# A minibinder interface on the Ideonella anti-sigma B factor antagonist

The starting design is a 72-residue helical minibinder that rests against a mostly helical surface of its target, the anti-sigma B factor antagonist from Ideonella. It meets the target mainly through helix 2, the end of helix 3 and the adjoining loops. All structures and binding effects described here are computed, and however reasonable they look, none has been measured.

Target sequence, which may be a single domain of the protein: MSNVTLQGELSIGYAAQQREQLLSAWPSTDADCTLDLSAIEACDSSGVQLLIAAQKSATQRGGHCVITAASDAVRQALSNYGLMSLLDSMDQESAS

Starting binder sequence: NSFSKEDKEFVKRLIEKYFGGDPSYSLILNEAKKAKSLKDAIKILEKLANSAFDEETRRGIEKVIEEVKKRA

Computed backbone of the complex, before any changes:
């Protein structure tokens, strides 16, 4: 399992850089990834697209991309686009 | 102002056609709703396609753009 922390901005000027960091830290041999987004200071539609792409990549590998923590900026962006369900996996540690 | 109720429904139906059941649907639809005209919707959709990180999403948005251009 790959454990990735992103920081700074998930916005149009930074999303490609953040994508590259995610891909470097998450080798294709791992089906599962955890994402800590608690340090993200800003998120826009480009950032949300990255999160969607990460979820799709995990599904293609037969695994899950679990967002373990989300900043207010990330939560607000997901709420604005009706995608708060991407955070549902944050509850996995309380279930067996 | 030139973005009639019929034009909005047309764009919504196109997005639903290509992204129904896709996690990108809500994002694309909510961004496209910000449009003030069919031409404005094209600009918004082009920005979304340029920021897409997977080819399936990019191609789907490009198909929507193509169909909107035919109507506009």
């Amino acid at each position: 399992m790959s454990n990735v922390t992103l920081q700074g901005e998930l916005s149009i000027g930074y999303a490609a850089q953040q994508r590259e960091q995610l891909l470097s830290a998450w080798p294709s041999t791992d089906a599962d990834c955890t994402l800590d987004l608690s340090a993200i200071e800003a998120c826009d539609s480009s950032g949300v697209q990255l999160l969607i792409a990460a979820q799709k990549s995990a599904t293609q590998r037969g695994g899950h991309c679990v967002i373990t923590a989300a900043s207010d900026a990330v939560r607000q962006a997901l709420s604005n686009y009706g995608l708060m369900s991407l955070l549902d996996s944050m509850d996995q540690e309380s279930a067996s | 102002n030139s973005f009639s109720k019929e034009d909005k429904e047309f764009v919504k139906r196109l997005i639903e056609k290509y992204f129904g059941g896709d996690p990108s649907y809500s994002l694309i639809l909510n961004e496209a709703k910000k449009a003030k005209s069919l031409k404005d919707a094209i600009k918004i959709l082009e920005k979304l396609a340029n920021s897409a990180f997977d080819e399936e999403t990019r191609r789907g948005i490009e198909k929507v753009i193509e169909e909107v251009k035919k109507r506009a």

On binder helix 2, Leu27 lies against target Ser45, Val48, Gln49 and Tyr81, while binder Asn30 and Glu31 also meet that tyrosine. In the loop after helix 3, binder Phe53 sits among target Ala15, Ala16, Arg19, Gln49 and Leu50. Target Lys56 forms salt bridges with binder Asp22 and Asp54 and a hydrogen bond with binder Thr57.

Each variant is made from, and compared with, the reference, meaning the best design up to that point. The starting design is the first reference.

## Helices 2 and 3 beside target Gln49

L27A shortens the binder leucine that lies against target Ser45, Val48, Gln49 and Tyr81. The substitution is computed to be unfavorable. No reliable bound structure emerges, so the alanine's contacts are unknown. A methyl group probably cannot cover the valine and the tyrosine ring as leucine does, leaving nonpolar surface poorly packed.

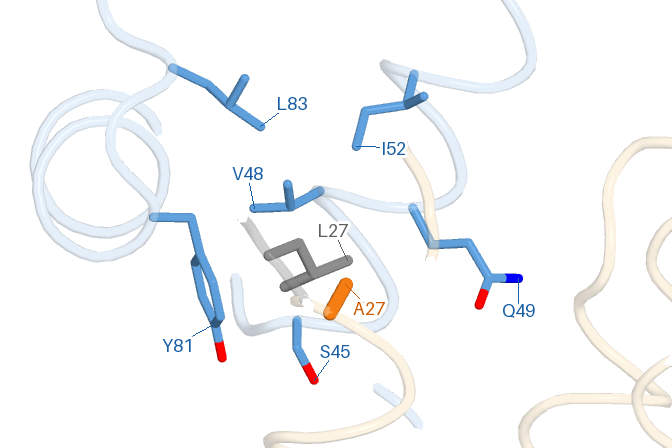
L27A beside target Ser45, Val48, Gln49 and Tyr81, with the old side chain in gray, the new one in orange and target residues in blue. In every panel, a dashed line is a polar contact in that particular model; the text follows the consensus of the predictions, so the two can differ.

P23Q+L27S+D54Y changes three binder positions at the interface. Pro23 rests on target Ile52 and Lys56, Leu27 covers the patch around target Val48 and Tyr81, and Asp54 pairs with target Lys56. This combination is computed to be strongly unfavorable, and the binder cannot be placed with confidence. It gives up a rigid loop residue, a hydrophobic side chain and a negative charge together. Any of these losses could matter, and their shares cannot be separated.

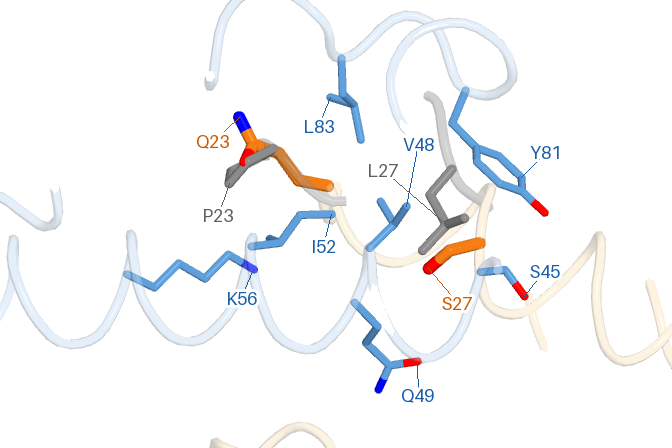
The L27S and P23Q substitutions, with target Val48, Gln49, Ile52, Lys56 and Tyr81.

In binder helix 3, L48P replaces a leucine whose backbone forms a hydrogen bond with target Gln49. The effect is computed to be unfavorable, with the geometry of the complex left uncertain. Proline lacks an amide hydrogen and tends to distort a helix from within, so it may displace the backbone that the glutamine recognizes. Even a main-chain contact can depend on which residue supplies it.

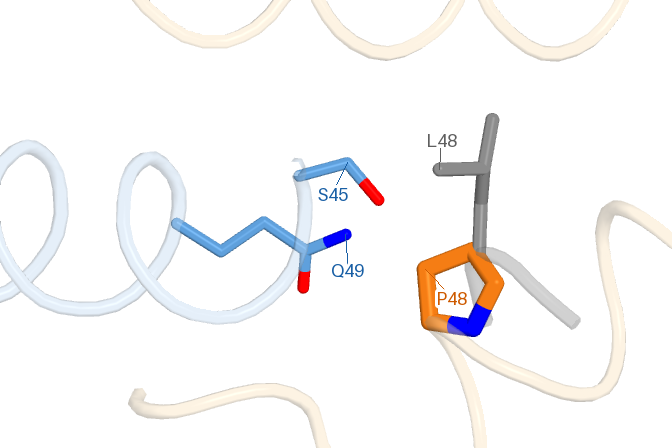
L48P shown with target Ser45 and Gln49.

## Around target Ile52 and Lys56

Binder Ser24, at the start of helix 2, only grazes target Ile52 and Lys56, and S24D gives this position a negative charge. The variant is computed to be unfavorable and yields no dependable model of the complex. Although a nearby lysine might seem to invite an acid, a carboxylate here may have to shed water against the nonpolar isoleucine. Repulsion from binder Asp22 could add to that cost.

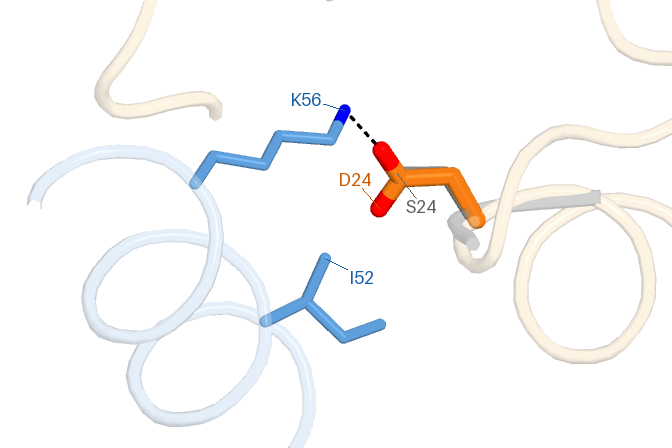
S24D next to target Ile52 and Lys56.

P23F+E31M+A52V introduces three hydrophobic side chains. In the reference, binder Pro23 touches target Ile52 and Lys56, binder Glu31 lies against target Ser45 and Tyr81 and hydrogen-bonds to the tyrosine, and binder Ala52 just reaches target Gln49. Together the substitutions are computed to be unfavorable. New contacts cannot be assigned reliably. Loss of the hydrogen bond and crowding in either loop are both plausible causes, and added hydrophobicity does not appear to compensate.

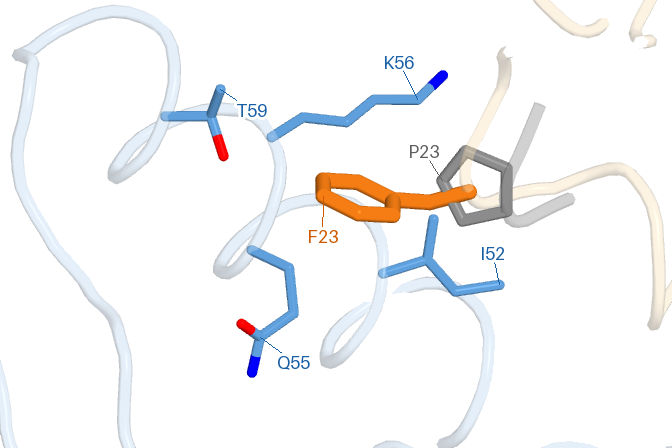
The P23F substitution among target Ile52, Gln55, Lys56 and Thr59.

N1S+P23G+S24A alters the binder's first residue, which has no persistent target contact, along with Pro23 and the more lightly engaged Ser24, both facing target Ile52 and Lys56. The result is computed to be unfavorable, and no convincing bound arrangement is found. Glycine removes the proline ring and loosens the loop, which makes P23G a reasonable suspect, although this variant does not isolate it.

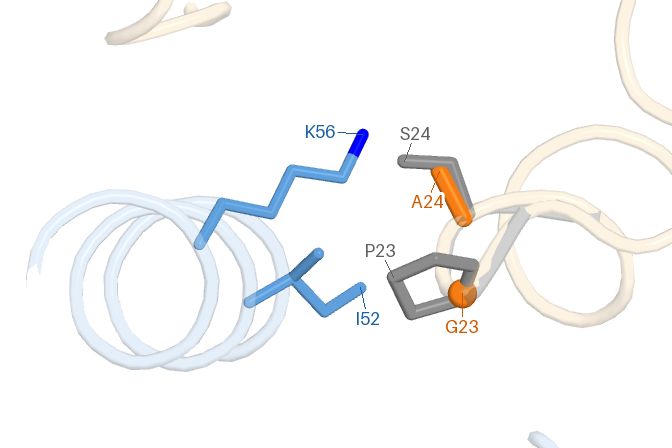
P23G and S24A opposite target Ile52 and Lys56.

D54L exchanges the binder aspartate that forms a salt bridge with target Lys56 for an uncharged side chain of similar shape. This exchange is computed to be unfavorable. The position of the leucine on the target remains unresolved, but it cannot form an ion pair. The likely lesson is that this loop position needs to complement the lysine's charge, which is also consistent with the earlier variant containing D54Y.

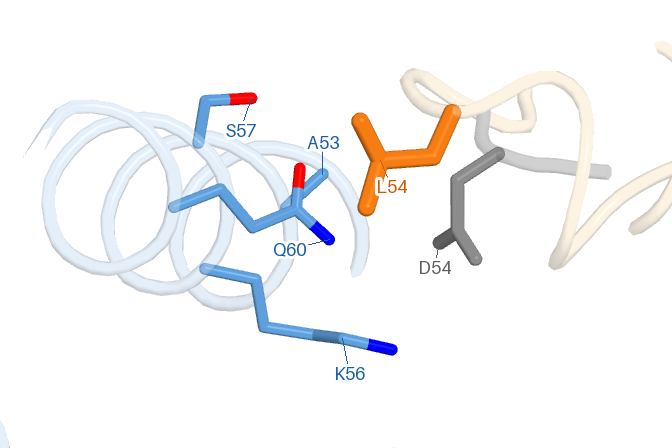
D54L with target Ala53, Lys56, Ser57 and Gln60.

## The binder's N terminus and the interface margin

N1S on its own replaces the binder's terminal asparagine, which makes no lasting contact with the target. It is computed to be favorable, and the variant becomes the reference. The serine does not engage the target either, so contacts do not explain the gain. The result does suggest that N1S is not the source of the penalty in N1S+P23G+S24A.

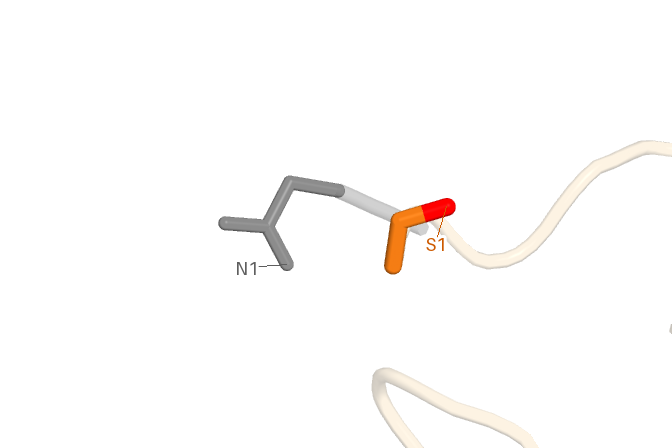
N1S, with the earlier binder superposed on the variant's pose and no target residue near enough to draw.

S24A+A49V+V64I combines a change at binder Ser24, which brushes target Ile52 and Lys56, with larger side chains in helices 3 and 4, where binder Ala49 and Val64 have no stable target contact. The set is computed to be unfavorable, and its placement on the target is uncertain. Extra bulk might disturb packing between the binder's helices, and valine suits a helix less well than alanine, but no single substitution can be blamed.

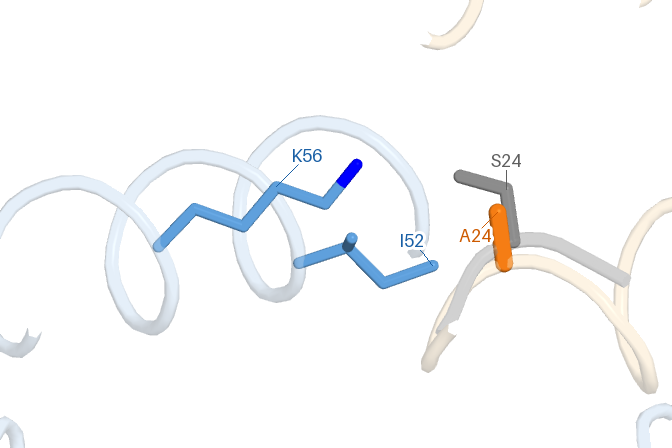
The S24A substitution beside target Ile52 and Lys56.

## The surface around target Tyr81 and Gln49

L27H puts an imidazole ring in place of the binder leucine that faces target Val48, Gln49 and Tyr81. The change is computed to be strongly unfavorable. There is no trustworthy complex from which to read new contacts. Histidine is flat and polar, and it probably fits this patch poorly while burying nitrogen atoms that need hydrogen-bond partners.

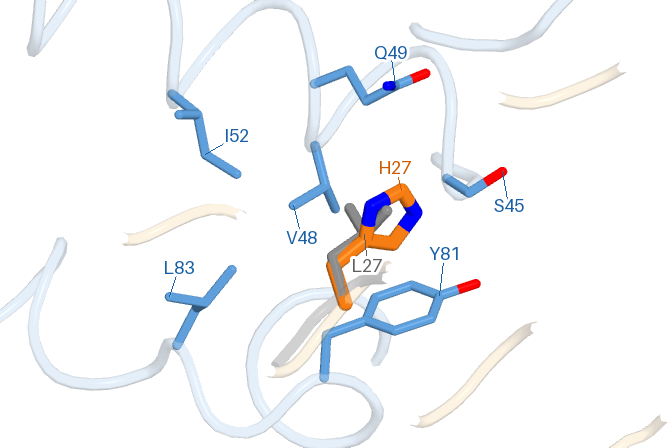
L27H superposed on the earlier design's pose, with target Ser45, Val48, Gln49 and Tyr81.

N30G+E31D+F53W affects two regions. Binder Asn30 and Glu31 both touch target Tyr81, with the glutamate also hydrogen-bonding to it and reaching target Ser45. Binder Phe53 nestles against target Ala15, Arg19, Gln49 and Leu50. This variant is computed to be strongly unfavorable, with no well-defined binding mode. Glycine may weaken helix 2, aspartate may fall short of the tyrosine, and tryptophan may be too large for the phenylalanine's site. The result does not distinguish among these explanations.

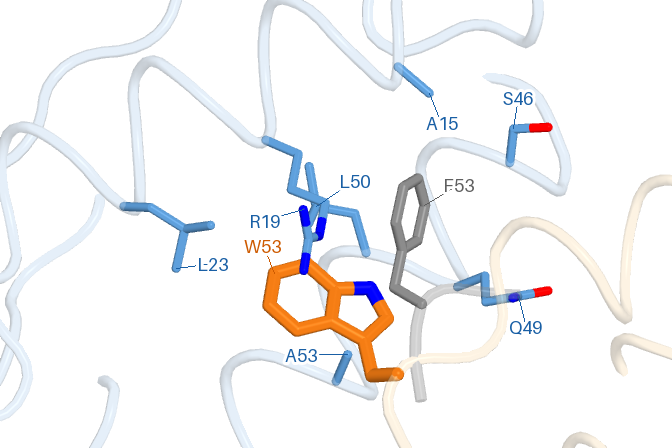
The F53W substitution among target Ala15, Arg19, Gln49 and Leu50.

N30T changes only the binder asparagine that leans on target Tyr81. The substitution is computed to be favorable and joins N1S in the reference. Thr30 lies against the same tyrosine, so the partner is unchanged. Its methyl group may offer the aromatic ring a better surface than an amide does, while its hydroxyl remains compatible with water.

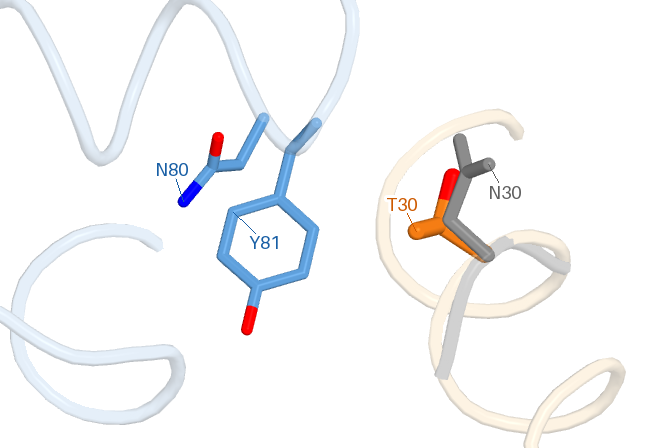
N30T alongside target Asn80 and Tyr81.

A52Y places a large aromatic residue in the loop after binder helix 3, where alanine makes only glancing contact with target Gln49. Its effect is computed to be strongly unfavorable. The tyrosine does settle against Gln49, but that glutamine loses its hydrogen bond to the backbone of binder Leu48, and binder Phe53 loses contact with target Ala15. The ring appears to gain its own contact by displacing more useful neighboring ones.

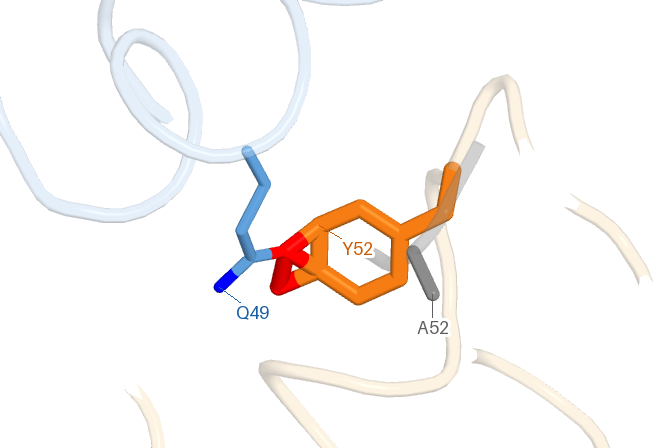
A52Y next to target Gln49.

L27F keeps the binder position hydrophobic while enlarging the side chain that, in the current reference, touches target Val48, Gln49 and Tyr81. It is computed to be strongly unfavorable. Phe27 retains those partners and also reaches target Ser45 and Ile52. Elsewhere, binder Glu56 gains a salt bridge with target Lys56, while binder Pro23 comes away from target Ile52.

The ring may overfill the site and push the proline aside, so added contacts need not mean a better fit. Taken with the alanine, serine and histidine variants, this suggests a preference for leucine's size and shape as well as its nonpolar character.

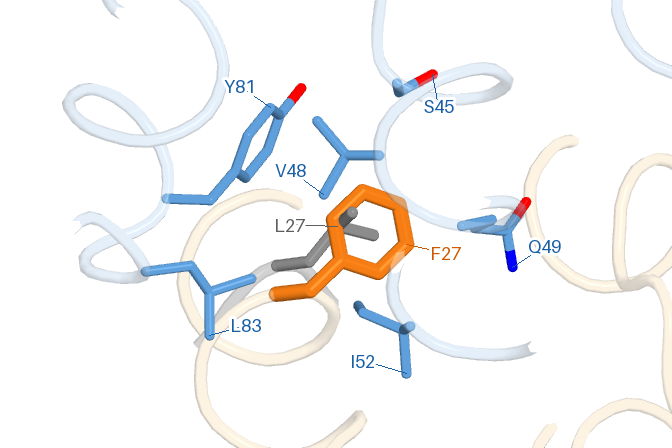
L27F surrounded by target Ser45, Val48, Gln49, Ile52 and Tyr81.

## The rim and the helices behind it

In S24A+K43P+K70R, binder Ser24 starts in faint contact with target Ile52 and Lys56, whereas binder Lys43 in helix 3 and Lys70 in helix 4 have no consistent target partners. The combination is computed to be favorable, and all three substitutions are carried forward.

Ala24 now rests against target Ile52, while Pro43 and Arg70 remain unengaged. A small nonpolar group plausibly suits the isoleucine better than serine or aspartate does. However, S24A also occurs in two unfavorable combinations and is never examined alone, so the gain belongs to the set.

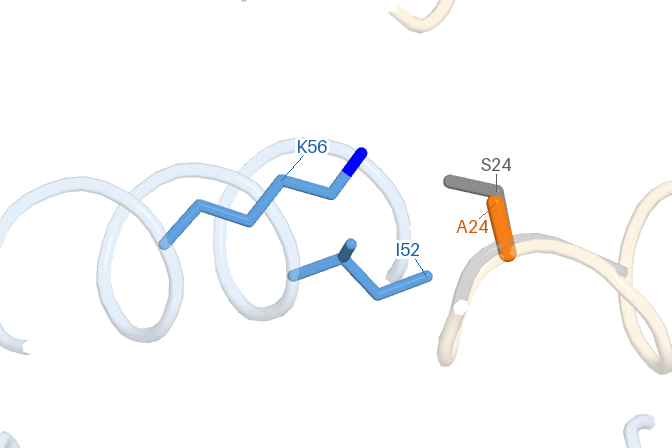
S24A facing target Ile52 and Lys56.

K5R+K47R+I61L makes conservative changes in binder helices 1, 3 and 4. Lys47 lightly touches target Ile12, and neither Lys5 nor Ile61 holds a target contact. This variant is computed to be favorable and becomes the reference. None of the new side chains engages the target steadily, but binder Asp54 gains close packing with target Ala53 and Lys56. A small adjustment within the binder may seat that loop better, though the substitution responsible cannot be identified.

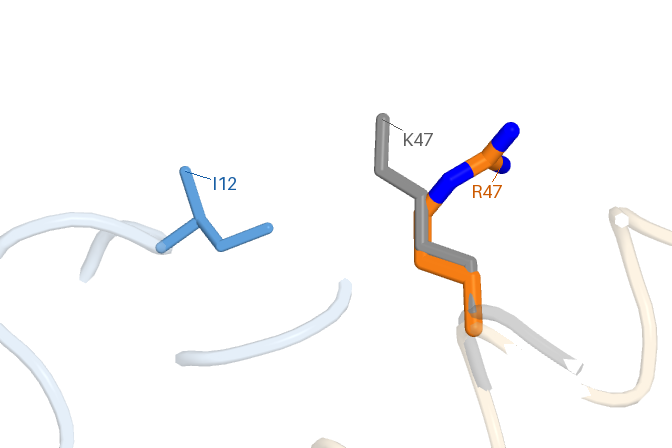
The K47R substitution with target Ile12.

K8R+K12R+F19L alters three residues of binder helix 1, none of which maintains contact with the target. The outcome is computed to be unfavorable, so the reference is kept. The new residues also stay off the target, yet the interface shifts. Binder Ser51 trades its hydrogen bond with target Gln49 for a hydrogen bond and packing with target Ser46, and binder Glu31 gains contact with target Ser45. Meanwhile, binder Phe53 parts from target Gln49, and binder Asp54 from target Ala53. Altered packing within the binder, perhaps from the smaller residue at position 19, may be transmitted to this loop.

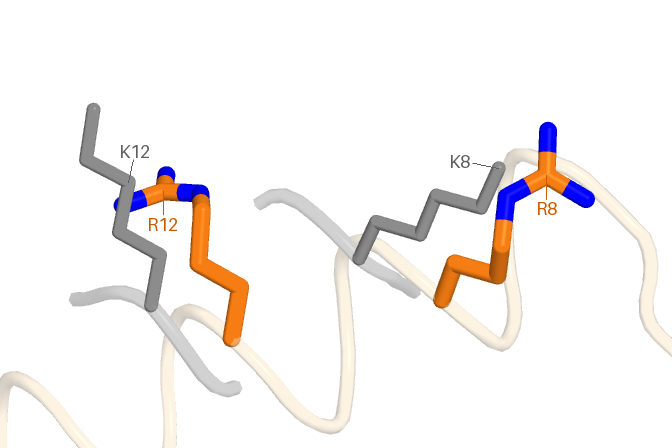
K8R and K12R on the binder, with no target residue close enough to draw.

## The interface as a whole

The best design overall carries N1S+K5R+S24A+N30T+K43P+K47R+I61L+K70R. Relative to the start it is computed to be strongly favorable, and its interface is predicted with confidence. Of the substituted residues, only Ala24 and Thr30 make steady contact with the target.

Final binder sequence: SSFSREDKEFVKRLIEKYFGGDPAYSLILTEAKKAKSLKDAIPILERLANSAFDEETRRGLEKVIEEVKRRA

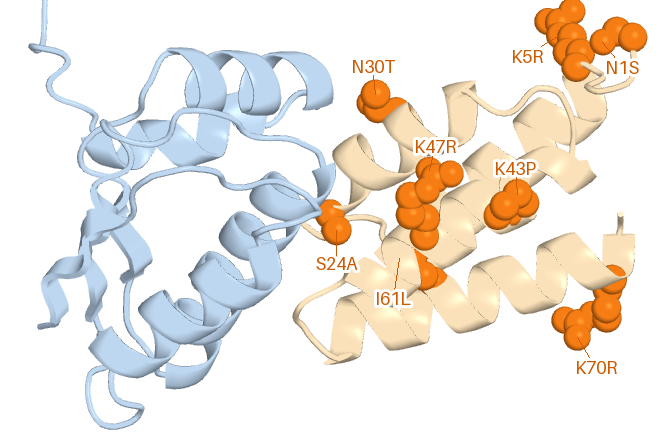
The whole final complex, with the target in pale blue, the binder in pale orange and side chains that differ from the start as orange spheres.

The predictions favor a binder with closely fitted hydrophobic side chains. The clearest case is leucine at binder position 27, against target Ser45, Val48, Gln49 and Tyr81. Beside it, threonine is preferred to asparagine at position 30, while binder Glu31 hydrogen-bonds to target Tyr81 and binder Ser26 to that tyrosine's backbone. Binder Phe53 occupies the site formed by target Ala15, Ala16, Arg19, Gln49 and Leu50, and the compact binder residues Pro23 and Ala24 cover target Ile52. Support for Glu31, Phe53, Pro23 and Ala24 rests on modelled contacts and combined substitutions, so it is less direct.

The predictions also favor polar partners for target Lys56 and Gln49. The lysine is met by binder Asp22, Asp54 and Glu56 and by a hydrogen bond from binder Thr57, with the acid at position 54 supported by a single substitution. The glutamine forms hydrogen bonds with binder Ser51 and the backbone of binder Leu48.

On this evidence, the binder changes to avoid are a smaller, polar or aromatic residue at position 27, aspartate at 24, proline at 48, a bulky ring at 52 and loss of the charge at 54. Substitutions away from the interface can move predicted binding in either direction, so they deserve the same scrutiny as those that touch the target.